# Designing a minibinder against a Chromohalobacter metallopeptidase domain

The binder covers a surface where a helix meets a loop rich in nonpolar side chains, on a putative metallopeptidase domain-containing protein from Chromohalobacter. All structures and binding effects described here come from prediction rather than measurement.

Target sequence: MKNGVVTHLASYVARKRGDVRDKESWALKDEQLALWEADRRVWSDEVPLNADLAASLPLIPVIDDRLVTATTDGHALYFDARFSATLDTASRRYLQAHLLWHCAFGYLLPDDPEHALWHLAWDHEINSLLLQQGYALPSSSVLFFAKVTRPANEVYDWLLTHPALEQELPTDRLWQECLTSPSSRHARRDADFRLGTVDRRLTESWRAHTRMLANDYRCTQHLPIPIAKRLRDL

Starting binder, 79 residues: SRERIERAMEDILEEVGIPEDERRQIVSEVFEQAEDSDDPDDIDEAALLIFLFMLLKNGYIDREQFNDLEARLERILED

Backbone model:
Amino acid sequence: MKNGVVTHLASYVARKRGDVRDKESWALKDEQLALWEADRRVWSDEVPLNADLAASLPLIPVIDDRLVTATTDGHALYFDARFSATLDTASRRYLQAHLLWHCAFGYLLPDDPEHALWHLAWDHEINSLLLQQGYALPSSSVLFFAKVTRPANEVYDWLLTHPALEQELPTDRLWQECLTSPSSRHARRDADFRLGTVDRRLTESWRAHTRMLANDYRCTQHLPIPIAKRLRDL
Amino acid sequence: SRERIERAMEDILEEVGIPEDERRQIVSEVFEQAEDSDDPDDIDEAALLIFLFMLLKNGYIDREQFNDLEARLERILED
Repeated sequence: MKNGVVTHLASYVARKRGDVRDKESWALKDEQLALWEADRRVWSDEVPLNADLAASLPLIPVIDDRLVTATTDGHALYFDARFSATLDTASRRYLQAHLLWHCAFGYLLPDDPEHALWHLAWDHEINSLLLQQGYALPSSSVLFFAKVTRPANEVYDWLLTHPALEQELPTDRLWQECLTSPSSRHARRDADFRLGTVDRRLTESWRAHTRMLANDYRCTQHLPIPIAKRLRDL
Repeated sequence: SRERIERAMEDILEEVGIPEDERRQIVSEVFEQAEDSDDPDDIDEAALLIFLFMLLKNGYIDREQFNDLEARLERILED
């Protein structure tokens, strides 16, 4: 997958005056953070499993050309406030839940150089789960109908011989991509964009946490049986 | 049983407002994707789930309708 959007952004634009940009940046971040916080509060009544999963995940708005859209390192959810401002309410709610489930599944560390293929496989499984939780997916979101109920490792193997269509692109970015994104000397950098350490202990901790919470919700209307079965096998 | 589940799928497509001239093609595409899934155990079960997820993703049904239709189609498969 190519990073054409990043190369079209003002990655080559000269620096702007800090005073005006700082005030506008702060206001945009504050506004978008309030929206993401409000979206999260809906979970307590409608999707309490998500509320419990998110309890240890702060929301961090940034304006940083390395991010472009949104990501997670398993310690926080990061979103570019400019990108967030382009989203309608359904897309914004989807994106936060999508990032949450990257954490919950431990889908943070692809094991090999096929990062993009693993990203597609992970997003497929997450998006299938979100549909069952009642989310509306953006029309371009990754979902391979032939594999709709299959776990990501099976989807990854299938994708090796079934190339993805261009309309099936991730809306988020893996945190590793944000470390190596191209930038100009005048690209916007945000000190709040401070990705933490991601290792196998973190991913295993998330999977164990998710299994525990899924067990607490079993036999309730808040955890559909197919989802509960999948989460037990994490 | 394939003919019965295909007819049930067409009935559901009518219920959600899909024009008659599109229904058989949609059902045919669903079964093509089920065969492409590499799940040799039960093509009809795979098609059932692909069909319902397609309707859900495209906004023709909500989650409550998904559950009701799943039960309806599963009963047809149990013959």

Initially, the binder's third helix lies against target Leu131, Gln132, Leu143, Phe145, Val148 and Thr149, while its second helix hydrogen-bonds to Ala146, Lys147 and Trp158. Every substitution is made in the binder, and each design is compared with the reference, the best design so far.

## Design 1

What follows from changing glutamate 70 to tyrosine?

Predicted binding is reduced. Glu70, on helix 4, has no lasting target contact, and the variant cannot be placed reliably, so the contacts offer no explanation. The starting design remains the reference.

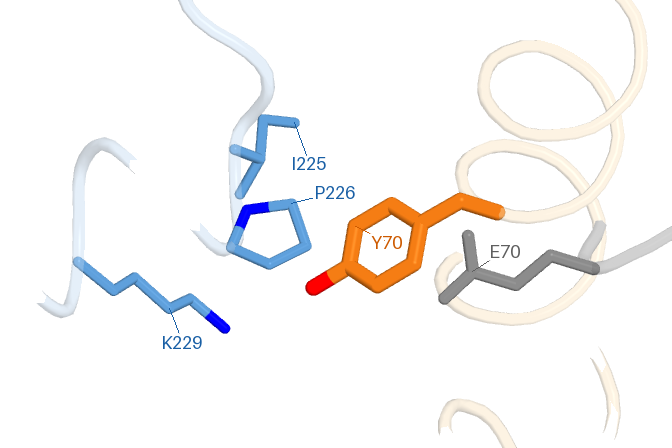
Glutamate 70 to tyrosine near target Ile225, Pro226 and Lys229, with the old side chain gray, the new one orange and target residues blue. Each close-up shows one of several predicted models, with close polar atoms joined by dashes; only those that persist from model to model count as bonds in the text.

## Design 2

How do aspartate 36 to tyrosine, isoleucine 50 to tryptophan and lysine 57 to leucine fare together?

The calculation strongly disfavors them, and the binding arrangement becomes uncertain. In the reference, Asp36 makes a backbone hydrogen bond with target Trp158, and Ile50 touches Phe145. Binder Lys57 lies along target Leu131, Leu143 and Phe145 and bonds to the Ser139 backbone. Leucine lacks that reach and polar tip, and tryptophan may crowd the interface, but no single cause is isolated.

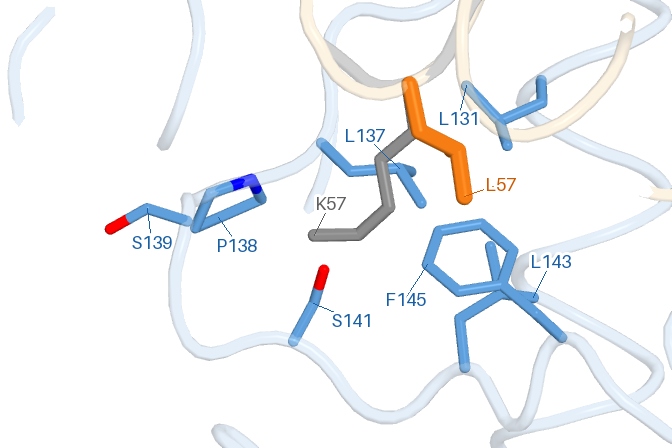
Lysine 57 to leucine, overlaid on the earlier pose, near target Leu131, Ser139, Leu143 and Phe145.

## Design 3

What does asparagine 58 to tyrosine do?

Predicted affinity increases, and this becomes the reference. Asn58, on helix 3, has no steady partner, whereas tyrosine reaches target Phe145. Binder Phe53 also gains contact with target Thr149. The added ring probably helps bury the target's phenylalanine.

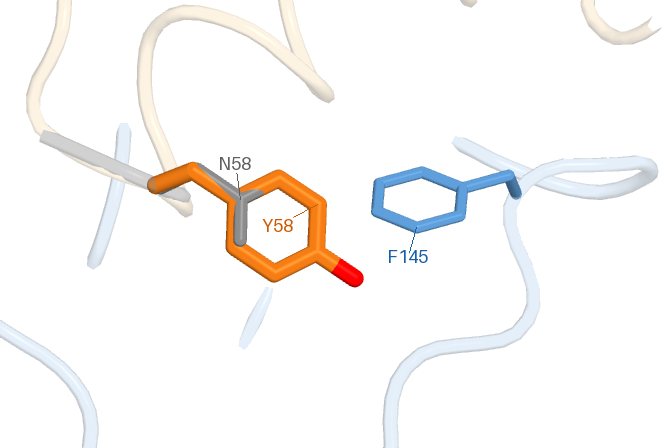
Asparagine 58 to tyrosine beside target Phe145.

## Design 4

What is the effect of isoleucine 50 to leucine?

Predicted binding is sharply reduced. Ile50, on helix 3, rests against target Phe145, and the leucine variant has no dependable placement. The two residues are equally large but branch differently, suggesting that shape matters here.

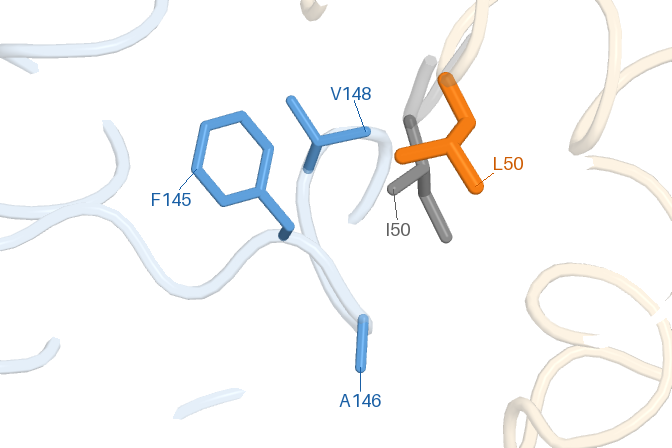
Isoleucine 50 to leucine near target Phe145, Ala146 and Val148.

## Design 5

What happens with aspartate 39 to glutamate, phenylalanine 53 to leucine and leucine 56 to valine?

This design is far inferior by the score, and its position on the target is uncertain. Loop residue Asp39 has no regular contact, but Phe53 spans target Leu131, Gln132, Phe145, Val148 and Thr149, and binder Leu56 meets target Leu131. Shrinking both helix 3 side chains plausibly leaves a gap, though the three effects cannot be separated.

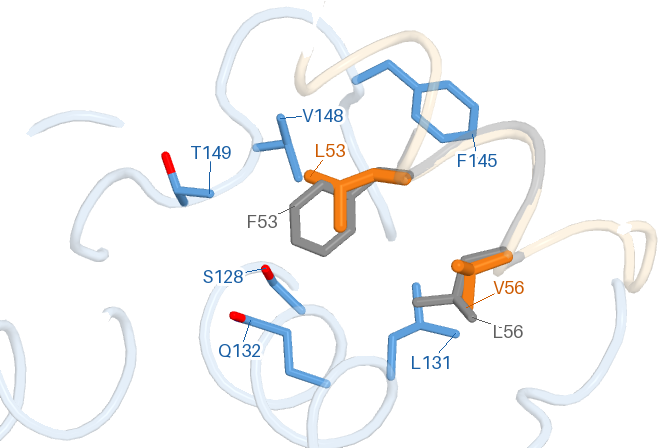
Phenylalanine 53 to leucine and leucine 56 to valine, overlaid on the earlier pose, near target Leu131, Gln132 and Phe145.

## Design 6

How does tyrosine 58 to isoleucine compare?

Predicted affinity decreases greatly. Isoleucine loses the tyrosine's contact with target Phe145, and binder Phe53 loses that partner too. A new hydrogen bond from binder Arg63 to the target Gln133 backbone does not compensate. Since asparagine also falls short, position 58 seems to need a ring's reach.

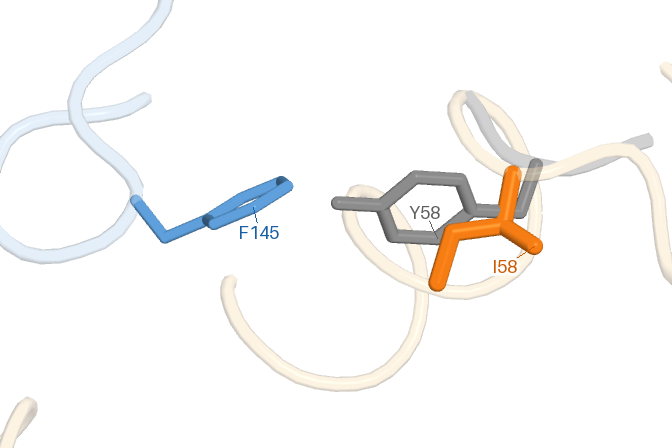
Tyrosine 58 to isoleucine beside target Phe145.

## Design 7

What comes of glutamine 33 to valine, isoleucine 50 to threonine and phenylalanine 53 to asparagine?

The combination is heavily disfavored by the calculation, with no trustworthy model of the complex. Valine cannot supply a side-chain hydrogen bond to the target Ala146 backbone, Gln33's partner. The other substitutions put small polar groups where nonpolar ones cover target Phe145. Any of the three could contribute.

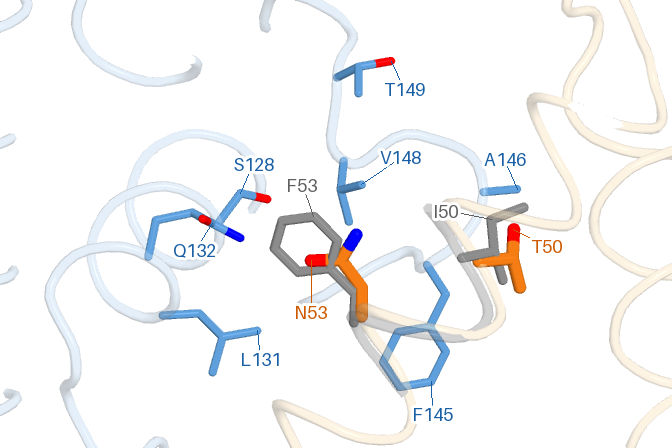
Phenylalanine 53 to asparagine and isoleucine 50 to threonine near target Gln132, Phe145 and Val148.

## Design 8

What results from aspartate 36 to leucine?

Predicted binding is greatly improved, making this the reference. Asp36, on helix 2, hydrogen-bonds to target Trp158 and His162, and Leu36 keeps both partners through backbone bonds. The contacts alone hardly explain so large a gain, but an uncharged side chain may be easier to bury beside these rings.

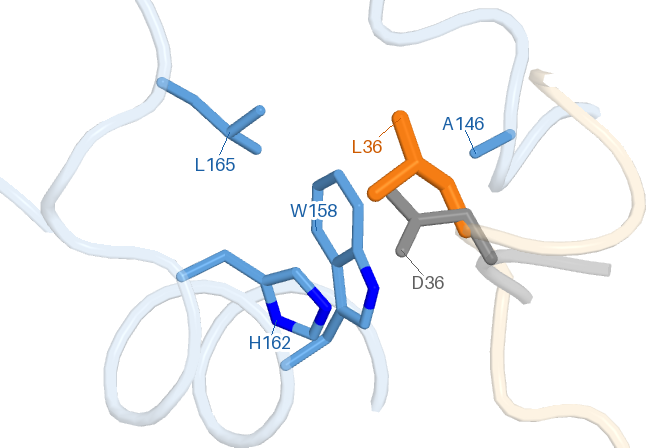
Aspartate 36 to leucine near target Ala146, Trp158, His162 and Leu165.

## Design 9

How do leucine 49 to asparagine, methionine 54 to isoleucine and glutamate 70 to tyrosine act together?

The design is superior by the score, and all three carry forward. Leu49 only grazes target Val148 and Thr149, whereas asparagine settles against Thr149. Ile54 keeps methionine's contact with target Phe145. Previously unengaged, position 70 now meets target Ile225 and Pro226, good nonpolar partners for a ring. Binder Leu36 also nestles against target Ala146, Trp158 and His162.

No substitution can take sole credit. Tyr70 is disfavored alone in design 1, so its effect may depend on the rest of the binder.

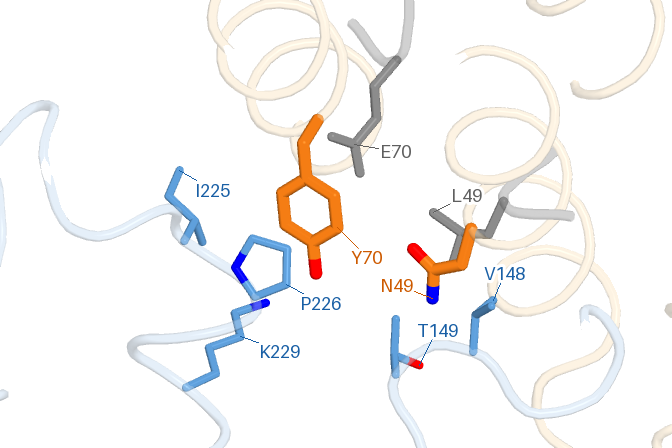
Leucine 49 to asparagine and glutamate 70 to tyrosine near target Thr149, Ile225 and Pro226.

## Design 10

What about glutamine 33 to glutamate?

Predicted affinity decreases. Glutamate keeps the contact with target Phe145 and the hydrogen bond to Ala146, which it now also leans against, but binder Leu36 loses its side-chain packing. A negative charge may be costly beside this nonpolar loop.

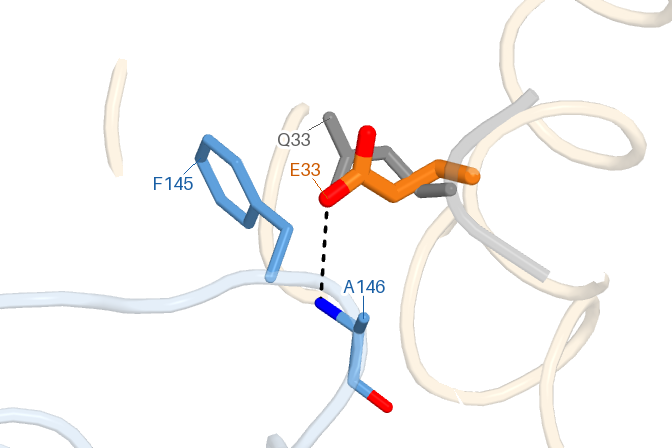
Glutamine 33 to glutamate beside target Phe145 and Ala146.

## Design 11

Where does leucine 56 to methionine lead?

Predicted binding is much reduced. Both residues touch target Leu131 and Gln132, but neighboring contacts shift. Binder Phe53 gains target Leu131 and binder Arg63 gains target Gln132, while binder Asp38, Ile50 and Lys57 lose target His162, Ala146 and Leu131, respectively. The longer side chain may disturb how helix 3 sits.

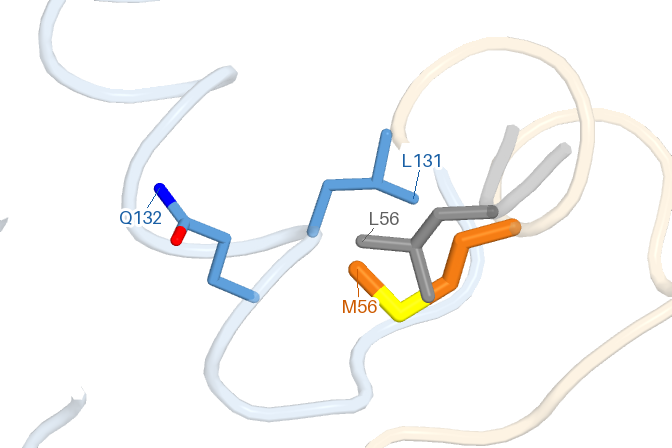
Leucine 56 to methionine beside target Leu131 and Gln132.

## Design 12

How does glutamine 25 to glycine fare?

Predicted binding is essentially unchanged, so the reference stands. Neither residue at this helix 2 position engages the target, which probably explains the tolerance.

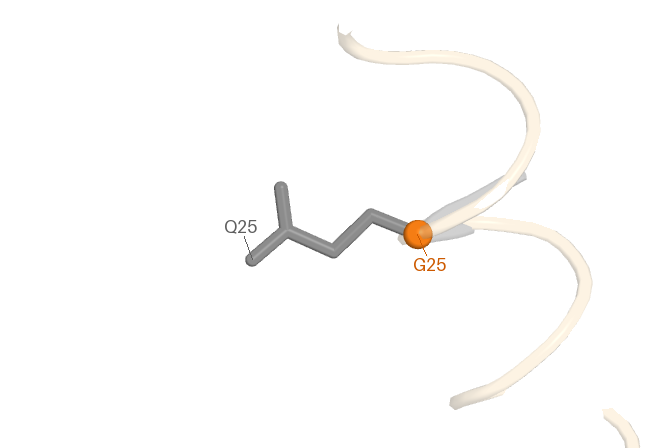
Glutamine 25 to glycine, with no target residue close enough to draw.

## Design 13

What follows from tyrosine 60 to histidine?

The calculation shows no clear preference, and Tyr60 stays. Neither ring at this loop position makes sustained target contact. Binder Phe66 loses target Pro226 at little apparent cost.

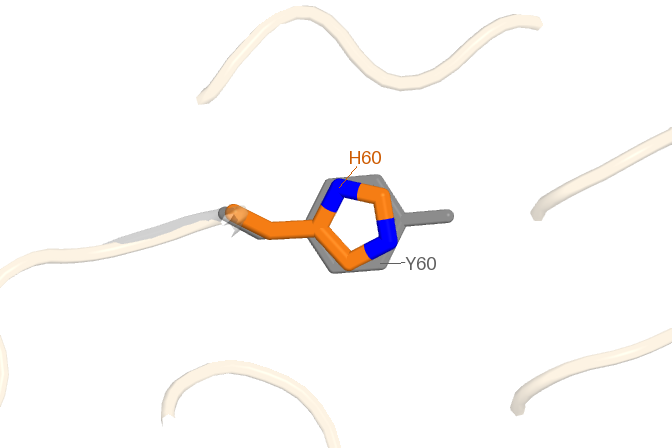
Tyrosine 60 to histidine, with no target residue near enough to show.

## Design 14

What does arginine 63 to alanine do?

Predicted affinity stays about level, and Arg63 is retained. On helix 4, it touches target Gln133 and hydrogen-bonds to the Glu46 and Gln133 backbones, whereas alanine merely brushes Leu131 through Gly134. A new bond from binder Asn67 to the target Ile225 backbone may compensate. Binder Leu36 again loses its packing, so that loss alone is unlikely to explain design 10.

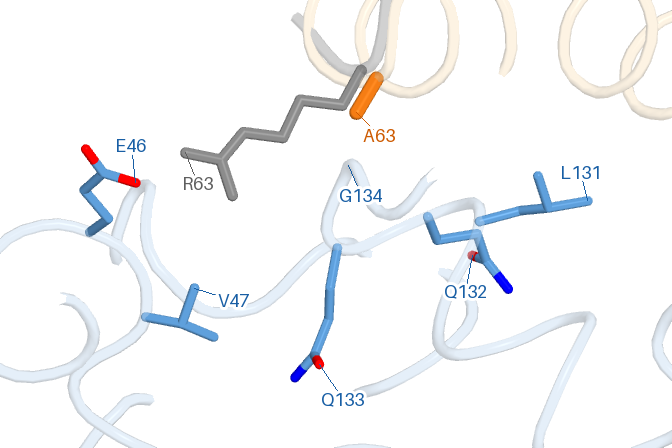
Arginine 63 to alanine near target Glu46, Gln132 and Gln133.

## Design 15

What is the result of isoleucine 54 to leucine, leucine 56 to valine and glutamate 74 to glycine?

The design is markedly inferior by the score and cannot be positioned with confidence. The substitutions reshape a contact with target Phe145, shorten one with Leu131 and Gln132, and remove the acid that forms a salt bridge with Lys229. Val56 also appears in design 5, making it a suspect, though it is never tested alone.

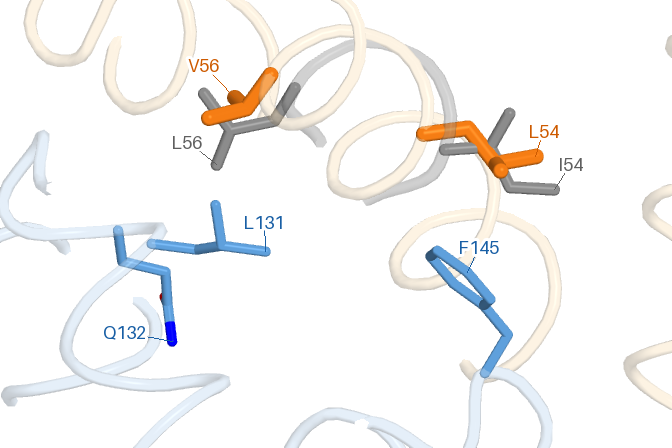
Leucine 56 to valine and isoleucine 54 to leucine near target Leu131, Gln132 and Phe145.

## Design 16

What happens with phenylalanine 53 to glutamine?

Predicted affinity decreases steeply, and no reliable arrangement emerges. Phe53 fits among target Ser128, Gln132, Phe145 and Val148. Alongside the leucine and asparagine variants, this isolated substitution suggests that the site needs a broad nonpolar ring.

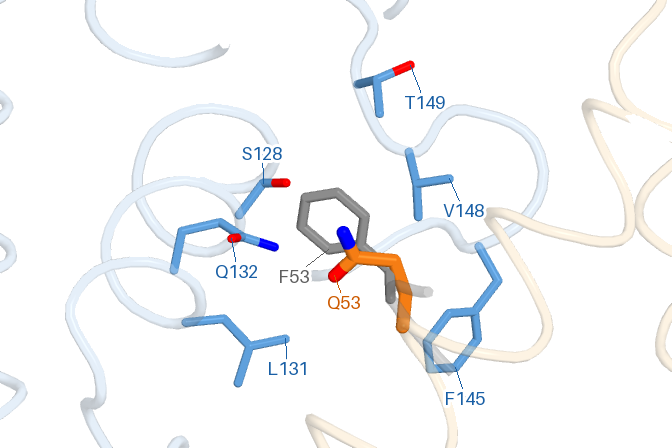
Phenylalanine 53 to glutamine near target Ser128, Gln132, Phe145 and Val148.

## What this target wants

Design 9 is the best overall, carrying Leu36, Asn49, Ile54, Tyr58 and Tyr70. Its modelled interface is confident, and its predicted binding is greatly improved over the start.

Final sequence: SRERIERAMEDILEEVGIPEDERRQIVSEVFEQAELSDDPDDIDEAALNIFLFILLKYGYIDREQFNDLYARLERILED

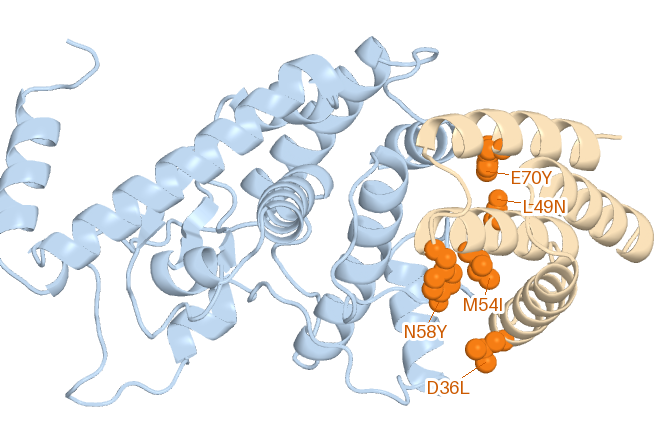
The final complex, with the target pale blue, the binder pale orange and the substituted side chains as orange spheres.

The predictions favor enclosing target Phe145 with aromatic rings at binder positions 53 and 58 and isoleucine at 50. They prefer leucine at 56 against target Leu131 and Gln132, leucine at 36 beside target Trp158 and His162, and neutral glutamine at 33 by the target Ala146 backbone.

Binder Asn49, Ile54 and Tyr70 are favored as a group. Binder Lys57 along target Leu131 and Leu143, and binder Glu74 opposite target Lys229, belong to the modelled interface but are never changed alone. Positions 25, 60 and 63 tolerate the substitutions tried.

The calculations argue against acidic residues at 33 and 36, losing either ring at 53 or 58, and even conservative swaps at 50 and 56.